# Shaping a nanobody against a Thiocapsa helix-turn-helix protein

Our target is a helix-turn-helix domain protein from Thiocapsa, and what we have may be a single domain of it.

Here is the target sequence: MNRELSRSEQIGQRLTSTRIRNGWSIEELALHTNGTISKSRISNFEAGLRRPDIEIAEILATTFGDVSAAWLLKLEKSPDSSAQRPKDEPTKIAGQGSVRGFL

And here is the starting binder, a nanobody of 120 residues: QVQLVESGGGLVQAGGSLRLSCAASGSVSRLLPMGWYRQAPGKQREVVATSSDGGITGYADSVKGRFTISRDNDKNTVDLQMNNLKPEDTADYYCRAKVWRGPGRSDDYWGQGTQVTVSS

Here is the predicted structure of the unmutated complex.
């Protein structure tokens, strides 16, 4: 029987799952933010003891690169990255040209 | 498939400098966090320096002020400039990169490593 998670705990679970998907320890995530978000603050956010504010969520989203701040804060159901990249993506490519798996 | 290839390792005297380079090739749509890790014999692999797609860089305390990470998204490279090298910097150095595959999705890649040996 699972107890119901608070909103803060649900936000923490999204942060934990995203960090783990990136293969990072809490210490590594803190390092990836250039220490602007300390290890202890990350631990508290993941445990649901505190909530990231908007500015912290934006730093985390920038650090991860593939989720939005709104998703991390449970304001969106999908980690849609279109909210993070407003301009057309001309990345043609990594590797120049239209290489799609070149293999 | 994406391949990361490191270069620039070697033997150097303490106080010297080396520049490591890592190039990504293959189906690279967009590089997200990139970084350098190292592993000395008998020790756990540790993060040395990271660079996010959004311009945030981070460094381990043991290398701050001596190492500088830089990336070039047009060339899909990430470099590590290592100055004032010390014998305790001796390790295998590995490049790591995340490649974007969609919202909430990315693939994780590691290079084969390049050895750095700092003699006293």
């Amino acid at each position: 029987m699972n107890r119901e998670l608070s909103r803060s705990e649900q936000i923490g679970q999204r942060l934990t799952s995203t960090r783990i998907r990136n293969g990072w320890s809490i210490e590594e995530l803190a390092l990836h933010t250039n220490g602007t978000i300390s290890k202890s603050r990350i631990s508290n956010f993941e445990a649901g003891l505190r909530r990231p504010d908007i500015e912290i969520a934006e730093i985390l989203a920038t650090t991860f690169g593939d989720v939005s701040a709104a998703w991390l804060l449970k304001l969106e159901k999908s980690p849609d990255s279109s909210a993070q990249r407003p301009k057309d993506e001309p990345t043609k490519i990594a590797g120049q040209g239209s290489v799609r798996g070149f293999l | 498939q994406v391949q990361l290839v490191e270069s620039g390792g070697g033997l150097v005297q303490a106080g010297g400098s080396l520049r490591l380079s890592c190039a990504a090739s293959g189906s690279v749509s967009r590089l997200l966090p990139m970084g350098w890790y190292r592993q000395a014999p008998g020790k756990q692999r540790e993060v040395v320096a990271t660079s996010s797609d959004g311009g945030i860089t981070g460094y381990a305390d043991s290398v701050k002020g001596r190492f500088t990470i830089s990336r070039d998204n047009d060339k899909n490279t990430v470099d590590l400039q290592m100055n004032n090298l010390k014998p305790e910097d001796t390790a295998d150095y590995y490049c790591r990169a995340k490649v974007w595959r969609g919202p909430g999705r990315s693939d994780d890649y590691w290079g084969q490593g390049t050895q750095v040996t700092v003699s006293s």

Numbering is sequential along each chain, so it follows no antibody scheme. The site spans helices and loops. On one side, the target presents W24, the acidic E28, L31 and H32. On the other are R21, N22 and a loop carrying G65 and D66, with the target's tail nearby from about P79 onward. The nanobody meets this surface with its three binding loops, CDR1, CDR2 and CDR3, and with framework residues Y37 and V47.

All the structures and changes in binding here come from calculation, not from experiment. At each step we make one mutation in the best design so far, which we call the parent, and compare the two.

## 1. T57→P

We begin in CDR2 with T57→P, which is predicted to be harmful. Threonine only grazes the target's N34, and so does proline. The losses lie elsewhere: the binder's I56 comes off target T33, and its R30 comes off target R85. Proline restricts the backbone, so it may disturb how the neighboring isoleucine sits. We keep the starting design.

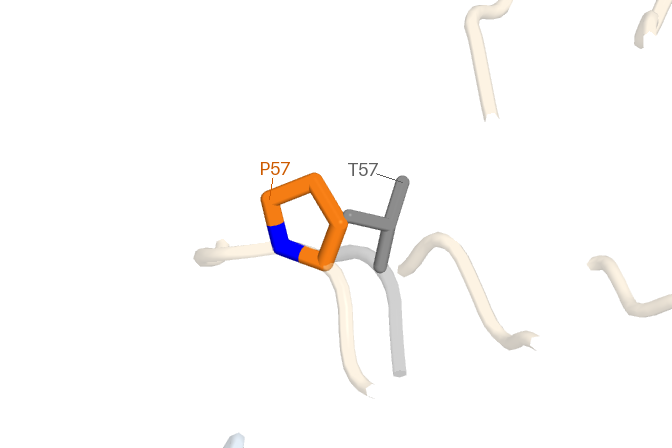
T57→P, with no target residue near enough to draw; in the close-ups, old side chains are gray, new ones orange and target residues blue. Only one of the repeated predictions is pictured each time, with dashes for its possible hydrogen bonds; the text counts only contacts that most of the models share.

## 2. T50→R

T50→R, also in CDR2, is strongly disfavored by the calculation. The threonine rests against the target's L31 and H32, whereas with arginine the nanobody cannot be placed with any confidence. A long, charged side chain probably has no room so close to the helix. The parent stands.

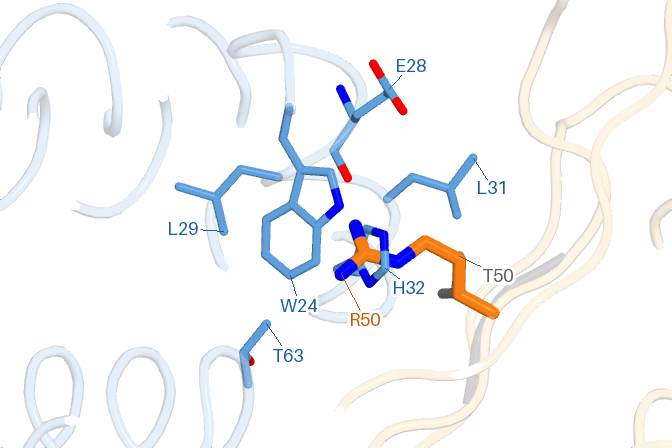
T50→R overlaid on the parent's pose, among target residues including W24, E28, L31 and H32.

## 3. G58→K

For G58→K in CDR2, the predicted effect is strongly negative. Glycine lies just within reach of the target's L31 and N34, and the lysine variant has no reliable binding geometry. Having few contacts need not mean having spare room: glycine may be what lets this strand approach the target. We leave it in place.

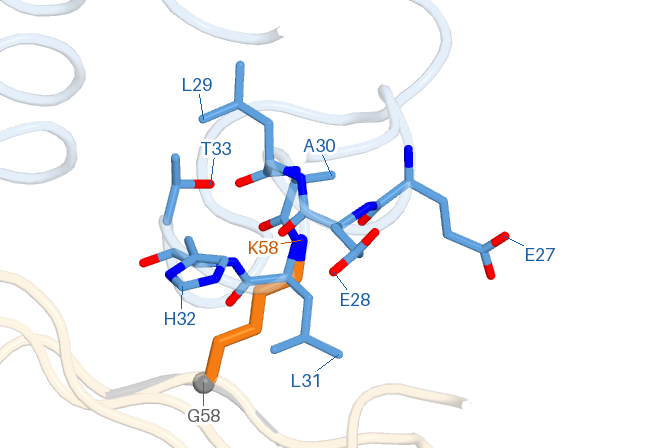
G58→K overlaid on the parent's pose, beside target residues E27 through T33.

## 4. R96→L

Moving to CDR3, R96→L is predicted to be very damaging. Arginine forms a salt bridge with the target's E28 and a hydrogen bond to the backbone of its N22. Leucine's side chain can do neither, and no convincing complex emerges. The likely lesson is that this acidic, polar patch calls for a positive hydrogen-bond donor with a long reach. Arginine stays.

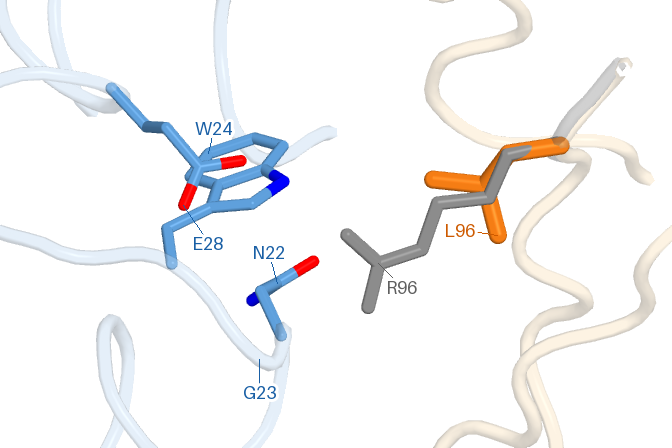
R96→L overlaid on the parent's pose, with target residues N22, G23, W24 and E28.

## 5. G104→A

Further along CDR3, G104→A is favored by the calculation. The glycine backbone hydrogen-bonds to the target's R21 and to the backbone of its D66. Alanine preserves both bonds and adds packing against target P79, so its methyl group seems to fill a small space beside that nonpolar ring.

Meanwhile the binder's R30 parts from target R85, losing some packing but also ending a close approach of two positive charges. Either change could contribute. We carry A104 forward in the new parent.

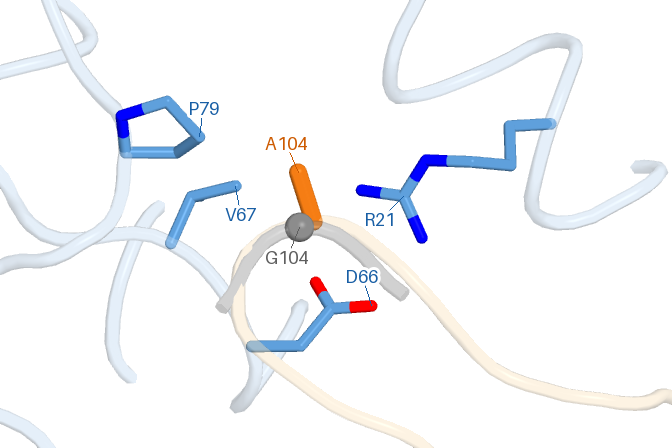
G104→A with target residues R21, D66, V67 and P79.

## 6. P33→N

In CDR1, P33→N is predicted to be helpful. In the parent, proline lies against the target's W24 and F64, and asparagine retains only W24. But consider the rest of the binder. Its T50 gains a hydrogen bond to target H32 while giving up target L31, and its K98 now leans on target W24. Replacing a rigid proline may let these residues settle more comfortably. N33 joins A104 in the parent.

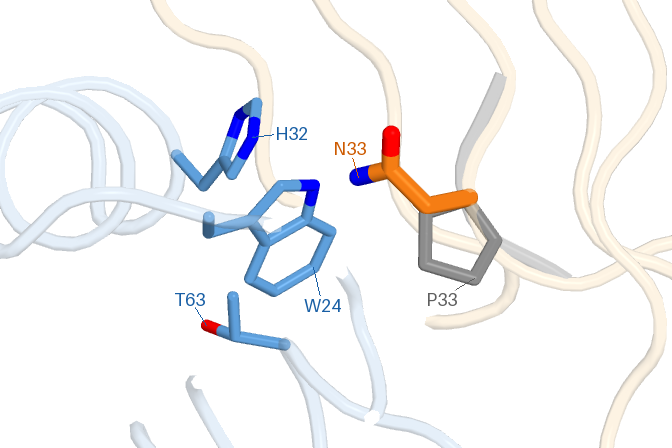
P33→N with target residues W24, H32 and T63, the earlier binder overlaid on the new pose.

## 7. K98→F

The calculation strongly disfavors K98→F in CDR3. Lysine does two jobs here, lying along the target's N22 and W24 and donating a hydrogen bond to the N22 backbone. With phenylalanine, the model finds no dependable pose. A ring might look like a good partner for tryptophan, but it is wider and cannot donate that bond, which may be why it fares badly. We keep lysine.

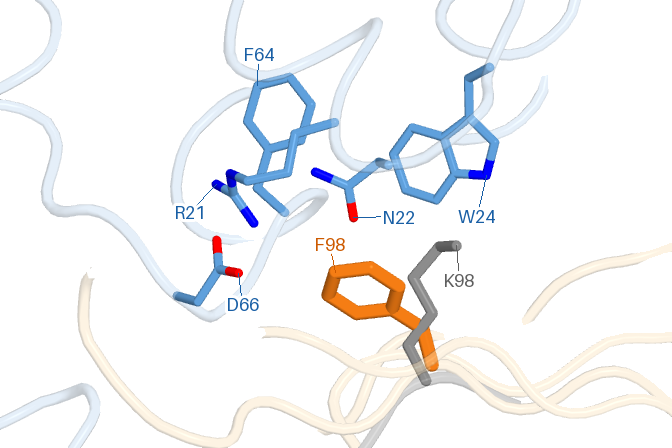
K98→F overlaid on the parent's pose, with target residues R21, N22, W24, F64 and D66.

## 8. G58→R

Back in CDR2, G58→R is predicted to be very harmful. Where glycine skims the target's L31 and N34, arginine leaves the placement of the nanobody uncertain, just as lysine does. Both are long and positive, so these two mutations cannot separate the effect of size or charge from the loss of glycine itself. The parent is unchanged.

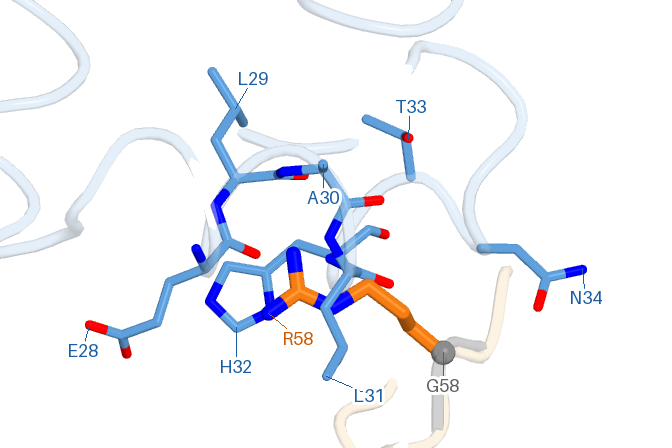
G58→R overlaid on the parent's pose, beside target residues E28 through N34.

## 9. W100→I

W100→I, in CDR3, has a strongly negative predicted effect. Tryptophan spans the target's D66 and Q84, while the smaller isoleucine sits against G65 and D66, and the whole nanobody shifts.

The binder's K98 picks up a hydrogen bond to target N22. However, its L32 leaves target D66, its N33 leaves target W24, and its T50 loses the bond to target H32. The broad indole ring appears to hold the binder in an orientation that suits those other contacts. Tryptophan remains.

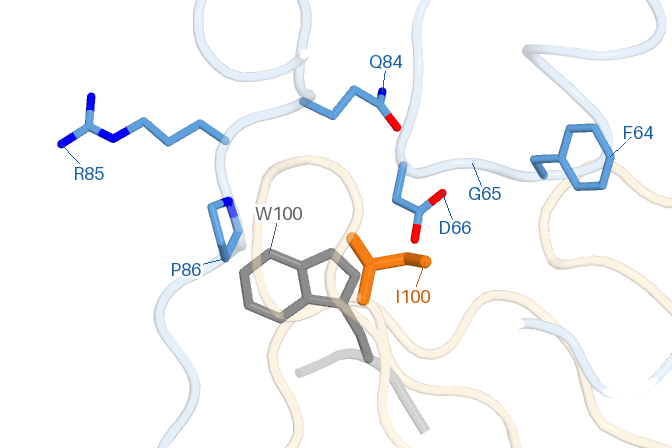
W100→I with target residues F64 through D66 and Q84 through P86.

## 10. G58→S

The CDR2 mutation G58→S is heavily disfavored by the calculation. Glycine's light touch on the target's L31 and N34 again gives way to a complex that cannot be modelled reliably. Serine is small and neutral, so length and charge cannot explain all three results. More likely, this position has no room for any side chain, or needs a backbone shape that glycine adopts most easily. Glycine stays.

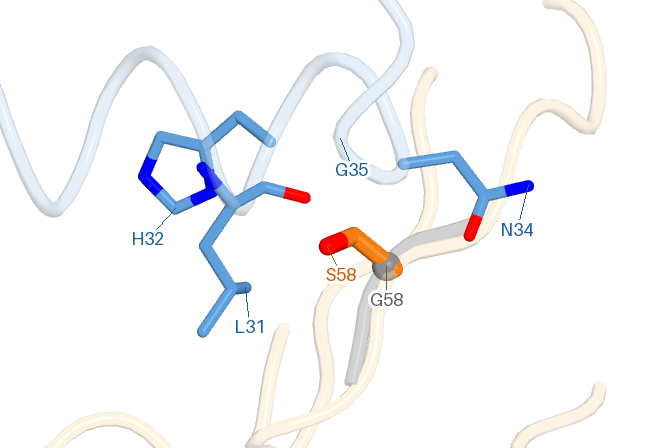
G58→S overlaid on the parent's pose, with target residues L31, H32, N34 and G35.

## 11. G102→N

Now take G102→N in CDR3, which is predicted to be severely damaging. Glycine makes only glancing contact with the target's D66, yet the asparagine variant has no trustworthy pose. A change in the loop's shape is possible, but the contacts do not explain the result. We continue with the same parent.

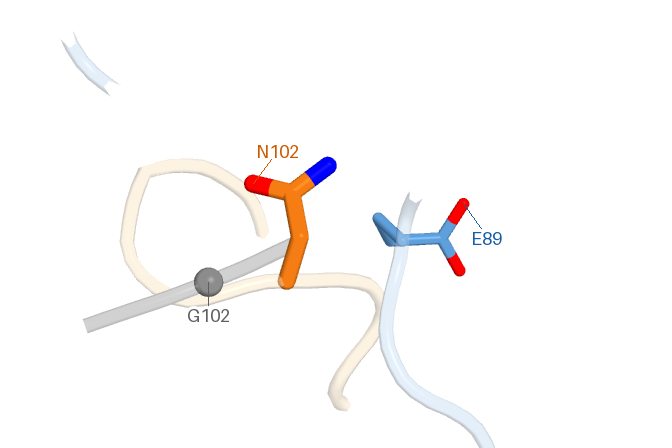
G102→N with target residue E89.

## 12. P103→N

One position along, the predicted effect of P103→N is strongly negative. Proline nestles against the target's P79 and D80, whereas asparagine scarcely reaches D80. The damage also spreads through the binder: A104 loses its backbone bond to target D66, and target E28 loses both its salt bridge with R96 and its packing with V47.

This proline probably braces CDR3 as well as providing a contact surface, and we retain it. Notice that the same substitution is favored at binder position 33, so the setting matters.

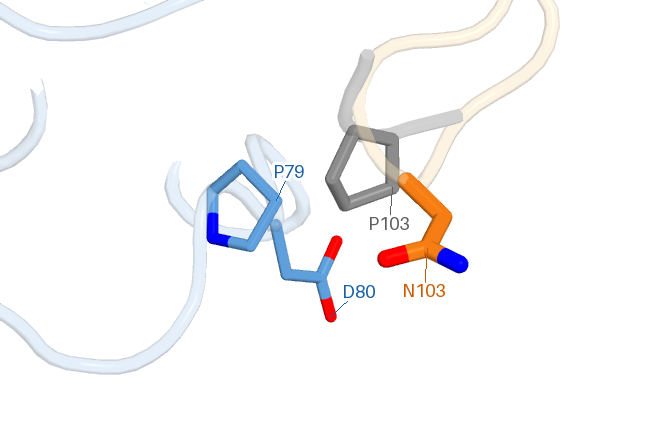
P103→N with target residues P79 and D80, the earlier binder overlaid on the new pose.

## 13. S106→P

S106→P, still in CDR3, is predicted to be highly harmful. Serine hydrogen-bonds to the target's D66, and with proline no clear binding mode is found. Proline has neither a hydroxyl nor a backbone NH, and it may also bend the loop away from the target. The mutation is dropped.

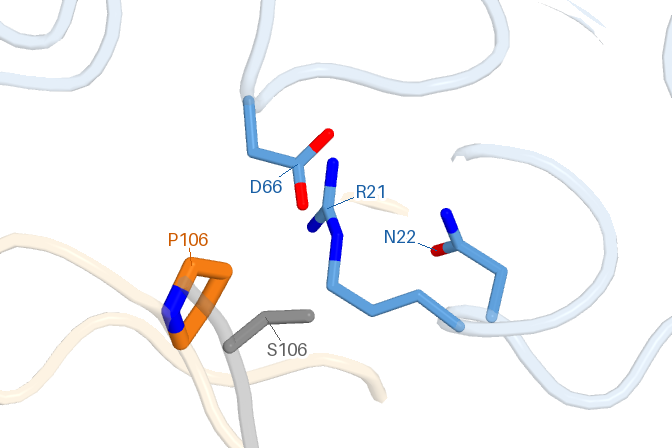
S106→P with target residues R21, N22 and D66.

## 14. S106→T

At the same position, S106→T is disfavored by the calculation, though less severely. Threonine keeps the hydrogen bond to the target's D66 and even adds one to its R21, but the pose moves. Perhaps accommodating the branched side chain costs more than the new bond returns. Serine stays in the parent.

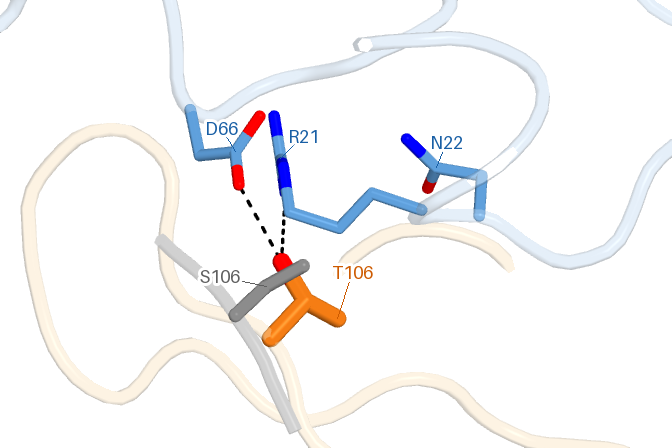
S106→T with target residues R21, N22 and D66.

## 15. R105→S

Next door, R105→S has a negative predicted effect. Arginine only brushes the target's R21 and D66, while serine makes a hydrogen bond to D66 through its backbone. Those contacts do not account for the decline. One possibility is that a positive charge near the acidic D66 is useful even without a close pairing. We keep arginine.

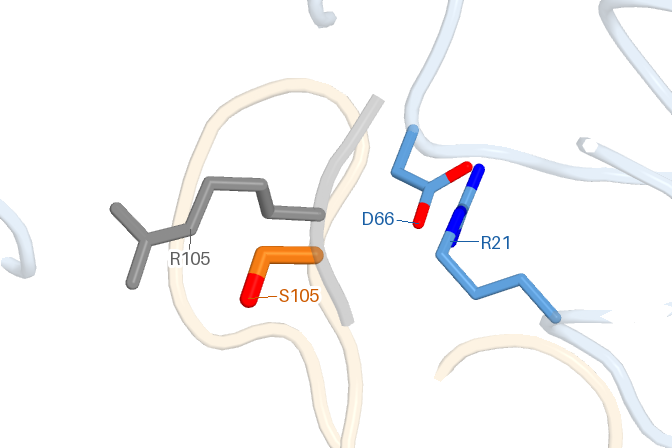
R105→S with target residues R21 and D66.

## 16. L32→E

Returning to CDR1, L32→E is predicted to be very damaging. Leucine covers the target's G65 and D66, and the glutamate variant cannot be positioned with confidence. The mutation would replace a nonpolar surface with a negative charge right beside an aspartate, so repulsion and the cost of burying charge are plausible causes. Leucine remains.

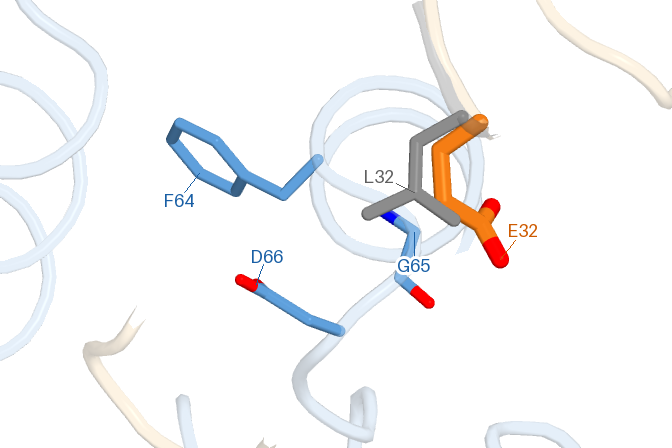
L32→E overlaid on the parent's pose, with target residues F64, G65 and D66.

## 17. T50→S

In CDR2, T50→S is predicted to be advantageous. Serine, like threonine, both hydrogen-bonds to the target's H32 and rests against it. The only new contact is some distance away, between the binder's R30 and target P86.

The local contacts therefore leave the gain unexplained. Taken together with the arginine result, it suggests a tight spot where a hydroxyl is useful and extra bulk is unwelcome. S50 goes into the parent.

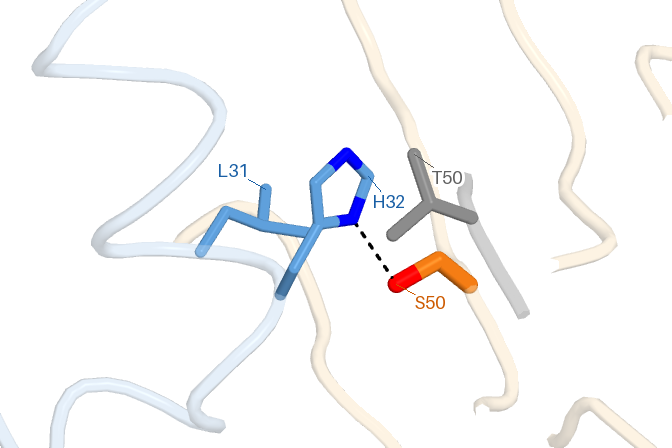
T50→S with target residues L31 and H32.

## 18. G102→R

G102→R, in CDR3, is predicted to be harmless, with no clear benefit either. Arginine, like glycine, hardly meets the target's D66. That aspartate trades partners on the binder, gaining a hydrogen bond from S106 and losing one from the backbone of R105.

So position 102 does not strictly require glycine, and simple crowding is a poor explanation for the asparagine result, although that came from a parent with T50. With nothing gained, we keep glycine.

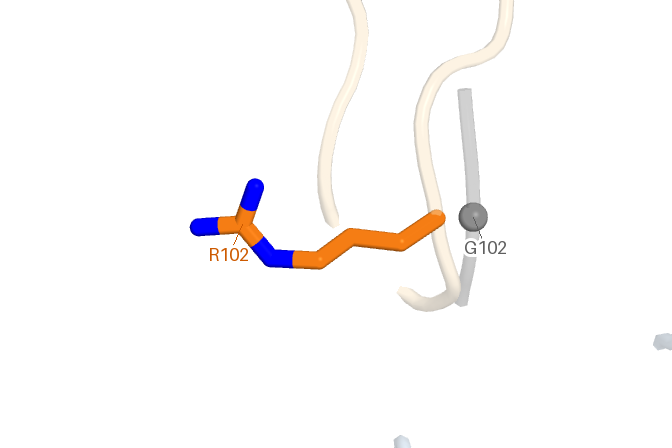
G102→R, with no target residue near enough to draw.

## The resulting design

The best design is the one from step 17, carrying P33→N/T50→S/G104→A. The calculation strongly favors it over the starting nanobody, and its interface is predicted with confidence.

Here is its sequence: QVQLVESGGGLVQAGGSLRLSCAASGSVSRLLNMGWYRQAPGKQREVVASSSDGGITGYADSVKGRFTISRDNDKNTVDLQMNNLKPEDTADYYCRAKVWRGPARSDDYWGQGTQVTVSS

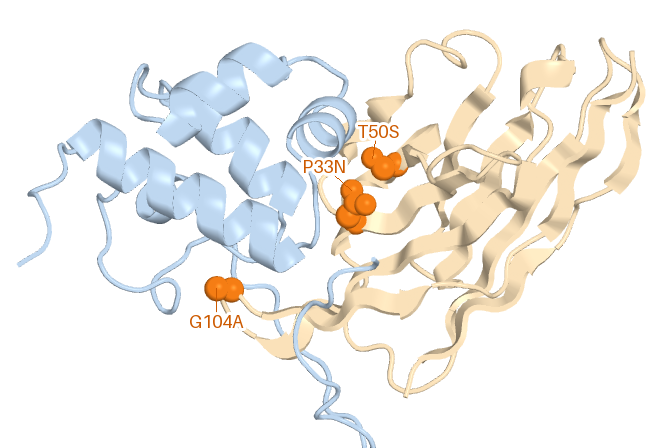
The whole final complex, with the target in pale blue, the binder in pale orange and the side chains of P33→N/T50→S/G104→A as orange spheres.

## What this target wants from a binder

The predictions favor a polar core supplied largely by CDR3. Binder position 96 wants arginine, which pairs with target E28 and, in the final model, bonds to the backbone of target G23. Position 98 wants lysine, bonding to target N22 and lying against its W24. The binder's Y37 and V47 also meet target E28, and its I56 meets target T33 and T62, though these three are untested.

Around the target's D66 and tail, the models prefer leucine at binder position 32, a broad tryptophan at 100 and proline at 103. Alanine at 104 reaches target P79 while preserving its backbone bonds, and the binder's R105 and S106 do better than the replacements tried. Facing the target's L31 and H32, small is preferred, with serine at binder position 50 and glycine at 58. Beside target W24, asparagine is favored over proline at 33.

Finally, the predictions argue against bulk at binder position 50, a side chain at 58, an acid at 32, nonpolar replacements at 96 and 98, proline at 57 or 106, and asparagine at 102 or 103. What they favor are modest changes in size and flexibility that leave the charged anchors and the shape of CDR3 intact.